Editing a nanobody against a bacterial DUF86 protein

The target is a bacterial DUF86 domain-containing protein: MKDDLTRLKHIRDAARQALEFVSNKERQDLNENKMLSLALVRLIEIMGEAAKHISESCQNKYSRIPWRQIMGMRNRLIHAYFDVDLDIIWKVVTQDLDSLLLEVELAIEDLKDQDT

The starting nanobody, numbered sequentially along its chain, is: EVQLVESGGGLVQPGGSLRLSCAASGFTFSRYSYSWVRQAPGKGLEWVSYIYVRGNRTNYADSVKGRFTISRDNSKNTLYLQMNSLRAEDTASYYCARKGLLLNEFDVWGQGTLVTVSS

All structures and changes in binding described here are predictions, not measurements.

The nanobody sits mainly against a helical stretch of the target, T94 to E105. Binder CDR1 reaches target R64, S99 and E103, while CDR2 lies along target T94, Q95 and D98 and extends to L19 and E105. In CDR3, binder L101, L102 and L103 cover a largely nonpolar patch that includes target P66, I70, M73 and V92, and binder K99 pairs with target D96. Each variant is compared with the parent sequence, the best design up to that point.

1. Y32Q/R54Y. Binder Y32 in CDR1 hydrogen-bonds to target R64, and binder R54 in CDR2 forms a salt bridge with target E105. With these edits, affinity for the target is predicted to fall sharply. No reliable pose emerges. Tyrosine cannot replace the arginine's charge, a plausible cost, but the two edits are not separated.

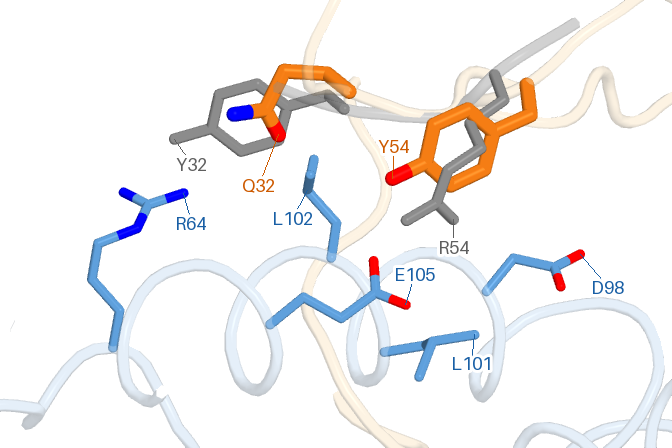
Y32Q/R54Y near target R64, D98 and E105, with old side chains in gray, new ones in orange and target residues in blue. In every panel, a dashed line is a polar contact in that particular model; the text counts only contacts that most of the models share.

2. Y50E. Binder Y50 in CDR2 rests on target Q95 and hydrogen-bonds to its backbone and to target D98. The predicted interaction suffers badly, and the binder's placement becomes uncertain. Glutamate probably brings an unwelcome negative charge close to target D96 and D98.

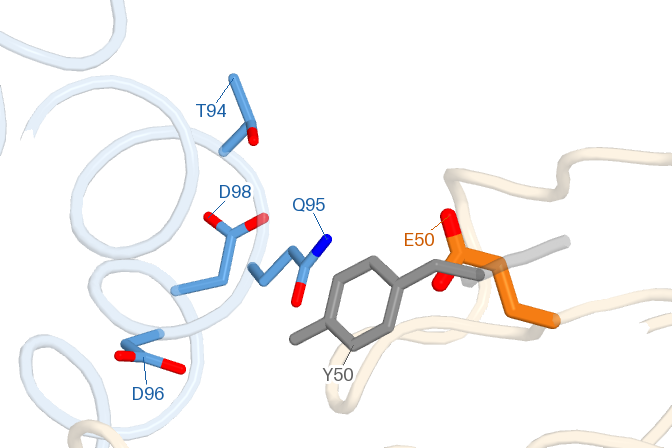
Y50E beside target T94, Q95, D96 and D98.

3. R31I/Y52F. Binder R31 in CDR1 pairs with target E103, though it lies near the like-charged target R64. Binder Y52 in CDR2 contacts target L19, T94 and D98, hydrogen-bonding to the T94 backbone. The pair appears highly detrimental to predicted binding, with no dependable complex. The edits remove a charge and a hydroxyl, and their costs cannot be told apart here.

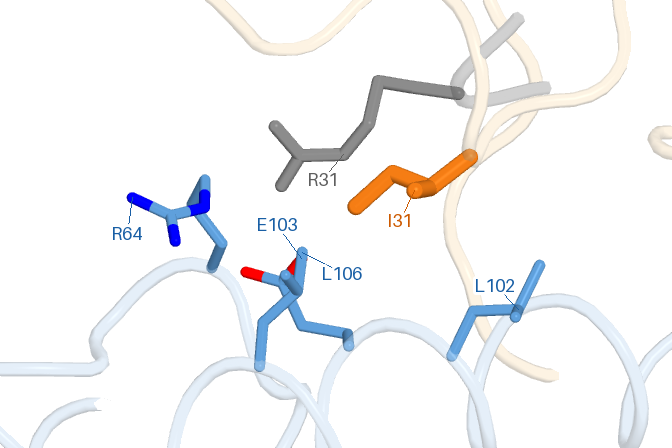
R31I with target R64, L102, E103 and L106.

4. V53L/R54A/L101Y. Binder V53 in CDR2 touches target D98 and L102, binder R54 pairs with target E105, and binder L101 lies on target P66 and S99. In the modelled complex, this is a strongly affinity-reducing change. The pose is unresolved. Losing the salt bridge could be responsible, as could crowding by either larger side chain.

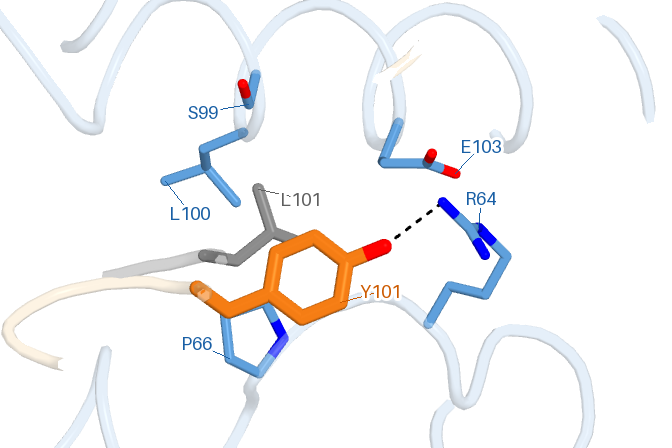
L101Y with target R64, P66, S99 and L100.

5. V53H/R57W. Binder V53 also makes a backbone hydrogen bond to target D98, and binder R57 in CDR2 leans on target L19 and hydrogen-bonds to its backbone. After these edits, the binder is expected to bind far more loosely. No convincing arrangement is found. Two rigid rings may fit poorly where a compact valine and a flexible arginine sit.

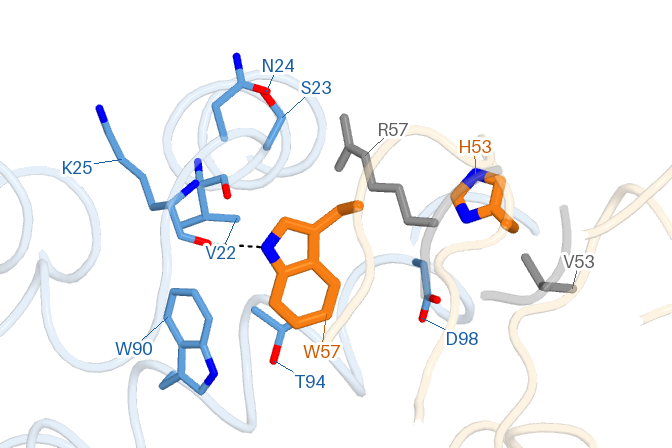
V53H/R57W near target V22, S23, T94 and D98.

6. S33F. Binder S33 in CDR1 hydrogen-bonds to target S99. With this edit, affinity is expected to increase. F33 lies against target Q95, while binder Y50 loses both hydrogen bonds and binder L103 leaves target V92. The ring's broad contact with the helix seems to outweigh these losses. S33F is carried forward.

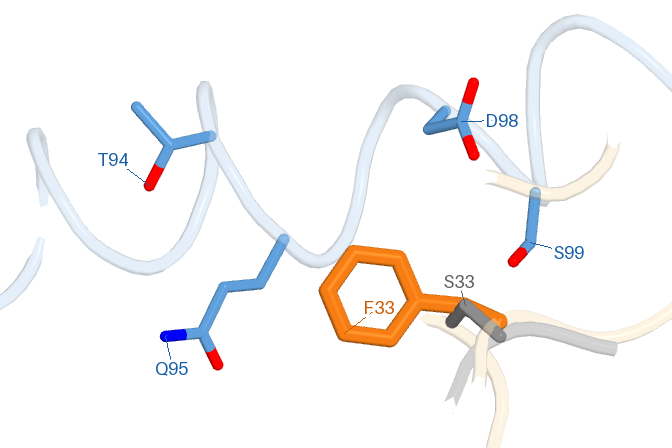
S33F with target T94, Q95, D98 and S99.

7. R57K/L103R/N104G. In the current parent, binder R57 only grazes target L19, V22 and S23. In CDR3, binder L103 contacts target Q69 and M73, and binder N104 brushes target D96. The computed interaction suffers greatly, leaving no trustworthy pose. An arginine near target R76 and K91 might be repelled, and glycine might loosen the loop, but neither is tested alone.

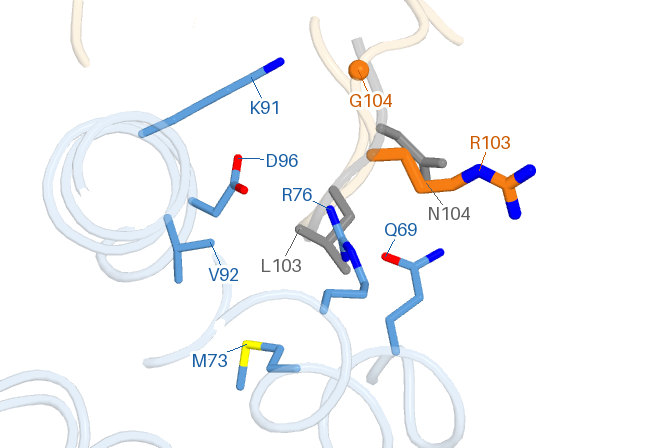
L103R/N104G with target Q69, M73, R76, K91 and D96.

8. Y50L. Binder Y50 now makes only glancing contact with target T94 and Q95. The edit appears very detrimental to predicted binding. The complex has no well-defined pose, and the tyrosine's slight contacts do not explain so large a drop in this parent.

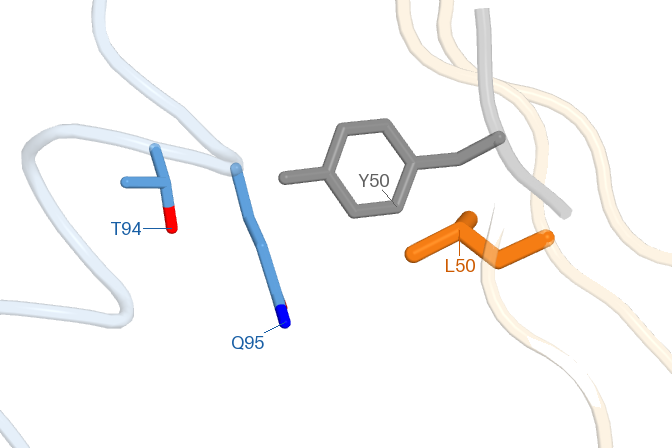
Y50L beside target T94 and Q95.

9. Y32H/F33Y/E105D. Binder Y32 hydrogen-bonds to target R64, binder F33 lies on target Q95, and binder E105 in CDR3 has no steady partner. For the binder in complex with the target, this is predicted to be a strongly affinity-reducing change. No firm placement results. An added hydroxyl at position 33 could be hard to accommodate, though either other edit may be the cause.

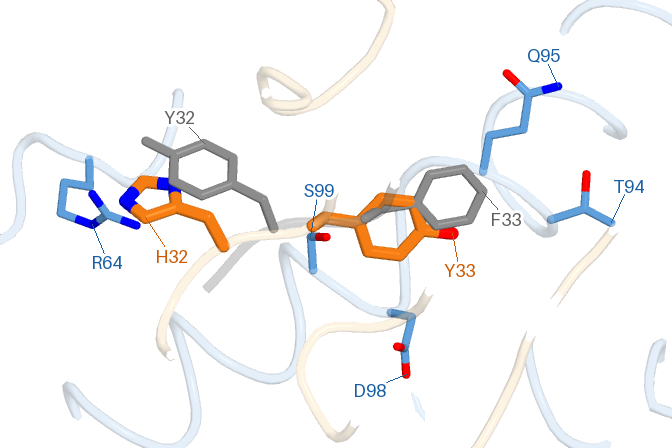
Y32H/F33Y with target R64, Q95, D98 and S99.

10. Y52T. Binder Y52 rests on target L19 and D98 and hydrogen-bonds to the target T94 backbone. After Y52T, the binder is predicted to bind more tightly. T52 only skims target T94 and D98, but binder R54 gains packing, a backbone hydrogen bond and a salt bridge with target D98. Binder V53 gives up its own bond to that aspartate and its contact with target L102. The smaller side chain may let CDR2 settle differently on the helix. Y52T joins the parent sequence.

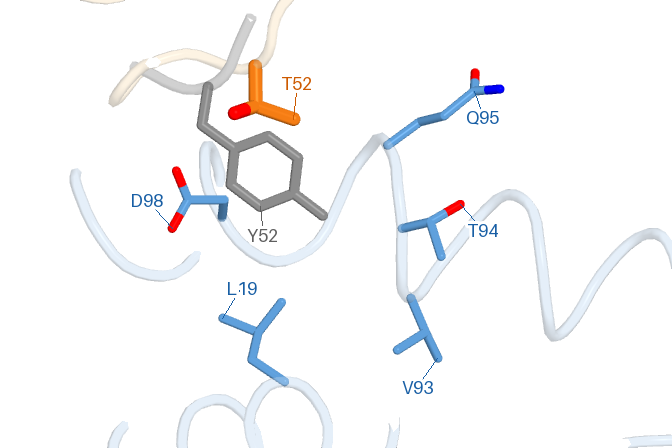
Y52T with target L19, T94, Q95 and D98.

11. L103Q/N104D. In this parent, binder L103 contacts target I88 and V92 and makes a backbone hydrogen bond to target D96, while binder N104 hydrogen-bonds to target Q69. With these edits, the computed affinity rises. Q103 takes over the bond to target Q69, and D104 forms a salt bridge with target R76. Binder L101 gains contact with target D96 and L100, and binder L102 with target V92. Polar residues seem to suit this rim, leaving the leucines to cover the nonpolar patch. Both edits are kept.

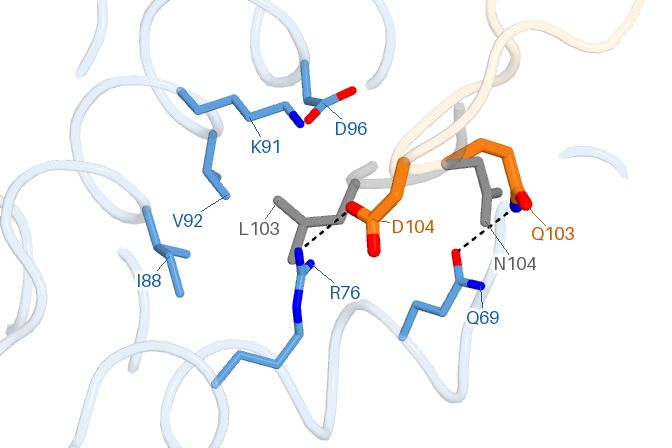
L103Q/N104D with target Q69, R76, I88, V92 and D96.

12. Y32D/Y50L/G100Q. Binder Y32 hydrogen-bonds to target R64, binder Y50 rests on target Q95, and binder G100 in CDR3 hardly reaches target D96. The predicted interaction benefits. D32 forms a salt bridge with target R64, L50 keeps the Q95 contact, and Q100 remains marginal. Binder R31 adds a backbone hydrogen bond to target R64, and binder F33 spreads onto target D96 and S99. Binder R54 loses contact with target L102, and binder Q103 loses its hydrogen bond.

The new charge pair is a plausible contributor, but no edit is isolated. Y50L alone was strongly unfavorable in variant 8, so its effect may depend on its neighbors, or the other edits may offset it. All three are carried forward.

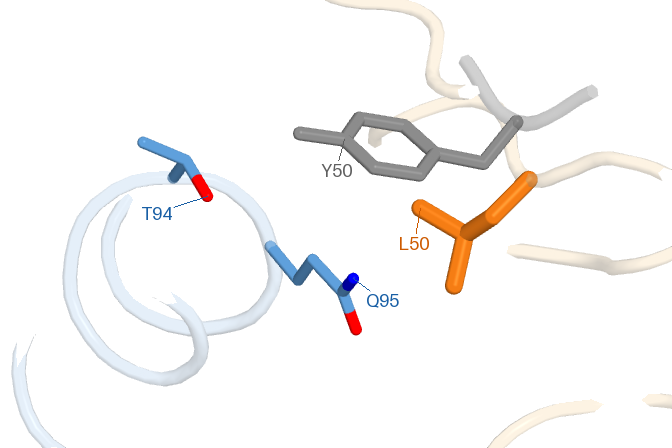
Y50L next to target T94 and Q95.

13. L101N. Binder L101 now nestles against target P66, D96, S99 and L100. The edit appears severely detrimental to predicted binding, and no credible pose is obtained. A short polar amide is probably a poor substitute for leucine against target proline and leucine side chains.

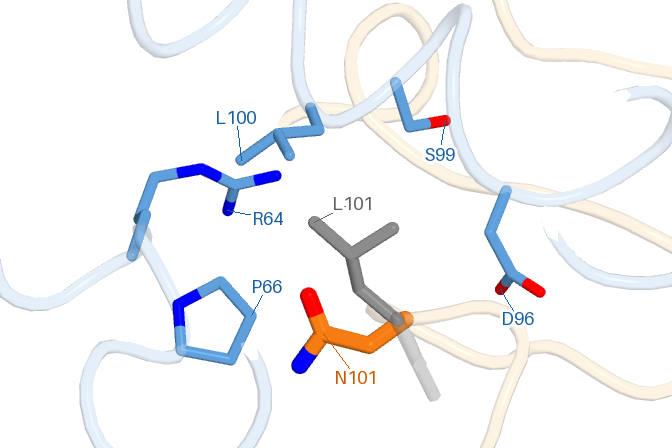
L101N overlaid on the parent's pose, with target P66, D96, S99 and L100.

14. N56G/Q103F. Binder N56 in CDR2 lightly touches target D98, and binder Q103 lies against target Q69. In the modelled complex, this is a markedly affinity-reducing change. The binder has no settled position. A rigid ring may not fit at 103, or glycine may alter the CDR2 turn.

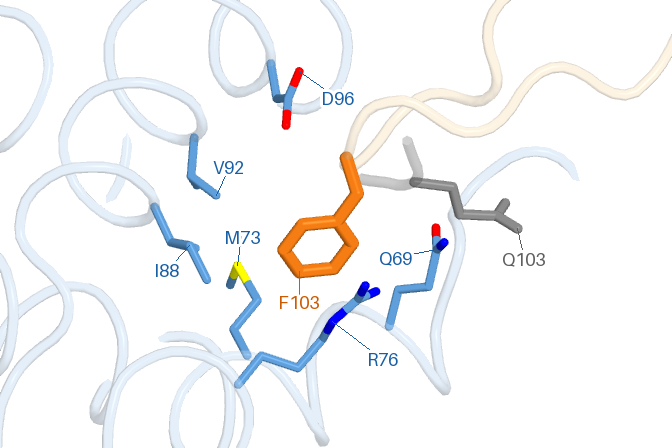
Q103F with target Q69, M73, R76 and V92.

15. R31Y/R57Q. Binder R31 pairs with target E103 and meets target R64 through packing and a backbone hydrogen bond. Binder R57 hydrogen-bonds to the target V22 backbone and touches target T94. After these edits, the binder is expected to bind much more weakly, and its pose is indeterminate. Removing two positive charges facing an acidic helix may cost more than is gained by easing repulsion from target R64.

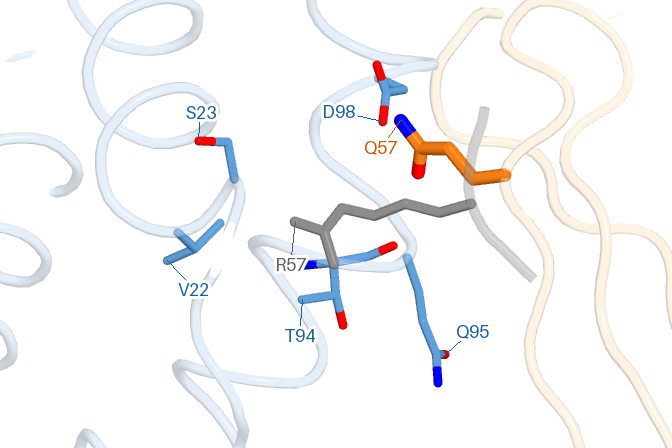
R57Q overlaid on the parent's pose, with target V22, S23, T94 and D98.

16. F33G. Binder F33 covers target Q95, D96 and S99. With this edit, affinity is predicted to decrease. G33 scarcely reaches target S99, and binder T52 loses contact with target Q95. Together with variant 6, this suggests that the ring usefully fills space against the helix. The parent sequence stays.

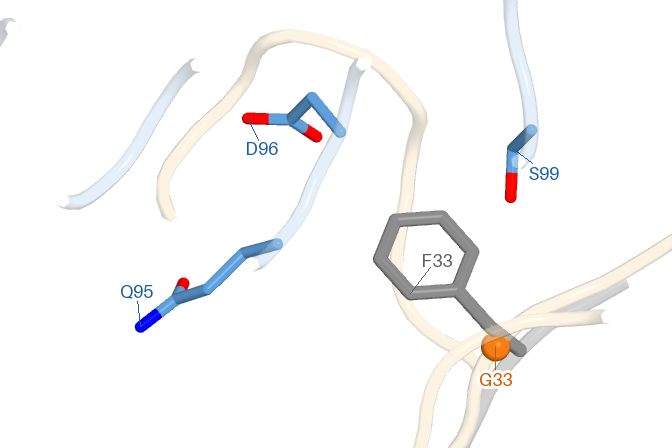
F33G with target Q95, D96 and S99.

17. F33P/V53Y/R57I. Binder F33 covers target Q95, D96 and S99, binder V53 contacts target D98, S99 and L102, and binder R57 reaches target V22 and T94. The predicted interaction suffers. P33 only grazes the helix, Y53 keeps the valine's partners, and I57 retains T94 but not the hydrogen bond. Binder R31 shifts its backbone bond from target R64 to S99, binder R54 loses its salt bridge with target E105, and binder R98 approaches the like-charged target R64. Losing the phenyl ring likely contributes, as in variant 16, though the edits are not separated.

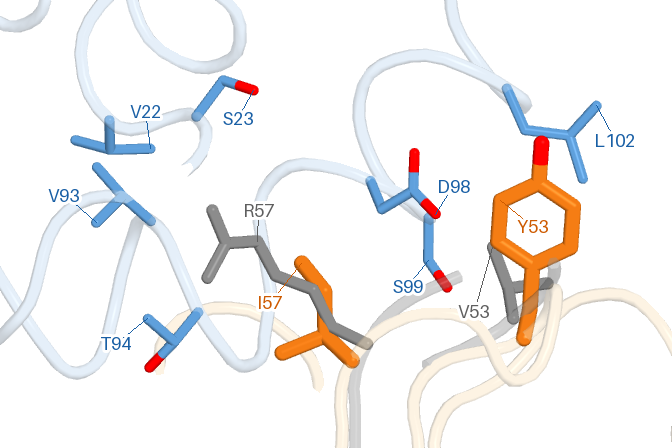
V53Y/R57I with target V22, T94, D98, S99 and L102.

The best design is variant 12, which carries Y32D/S33F/Y50L/Y52T/G100Q/L103Q/N104D. It has a confidently modelled interface and is predicted to bind far better than the starting nanobody: EVQLVESGGGLVQPGGSLRLSCAASGFTFSRDFYSWVRQAPGKGLEWVSLITVRGNRTNYADSVKGRFTISRDNSKNTLYLQMNSLRAEDTASYYCARKQLLQDEFDVWGQGTLVTVSS

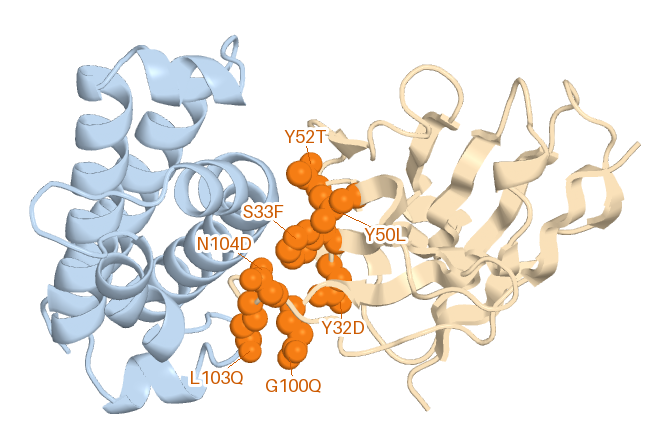
The final complex, with the target in pale blue, the binder in pale orange and side chains that differ from the start as orange spheres.

The predictions favor a nonpolar core bordered by complementary charges. Binder F33 covers target Q95, D96 and S99, and binder L101 and L102 occupy the patch around target P66, I70, M73, V92 and L100. Single edits support a phenyl ring at binder position 33, leucine over asparagine at 101, and threonine over tyrosine at 52.

Around that core, the favored design sets binder R31, R54 and K99 against target E103, E105 and D96, with binder R57 reaching the target V22 backbone. Binder D32 meets target R64, and binder D104, next to the polar Q103, meets a basic residue: target K91 in the final model and R76 in an earlier one. The evidence for these pairings comes from modelled contacts and combined edits, so their individual worth is less certain.

The predictions argue against an acid at binder position 50, removing the ring at 33, or making 101 small and polar. Every variant replacing binder R31, V53, R54 or R57 also fares worse, though always alongside other edits. Leucine at 50 appears acceptable only in some surroundings and should not be assumed to help alone.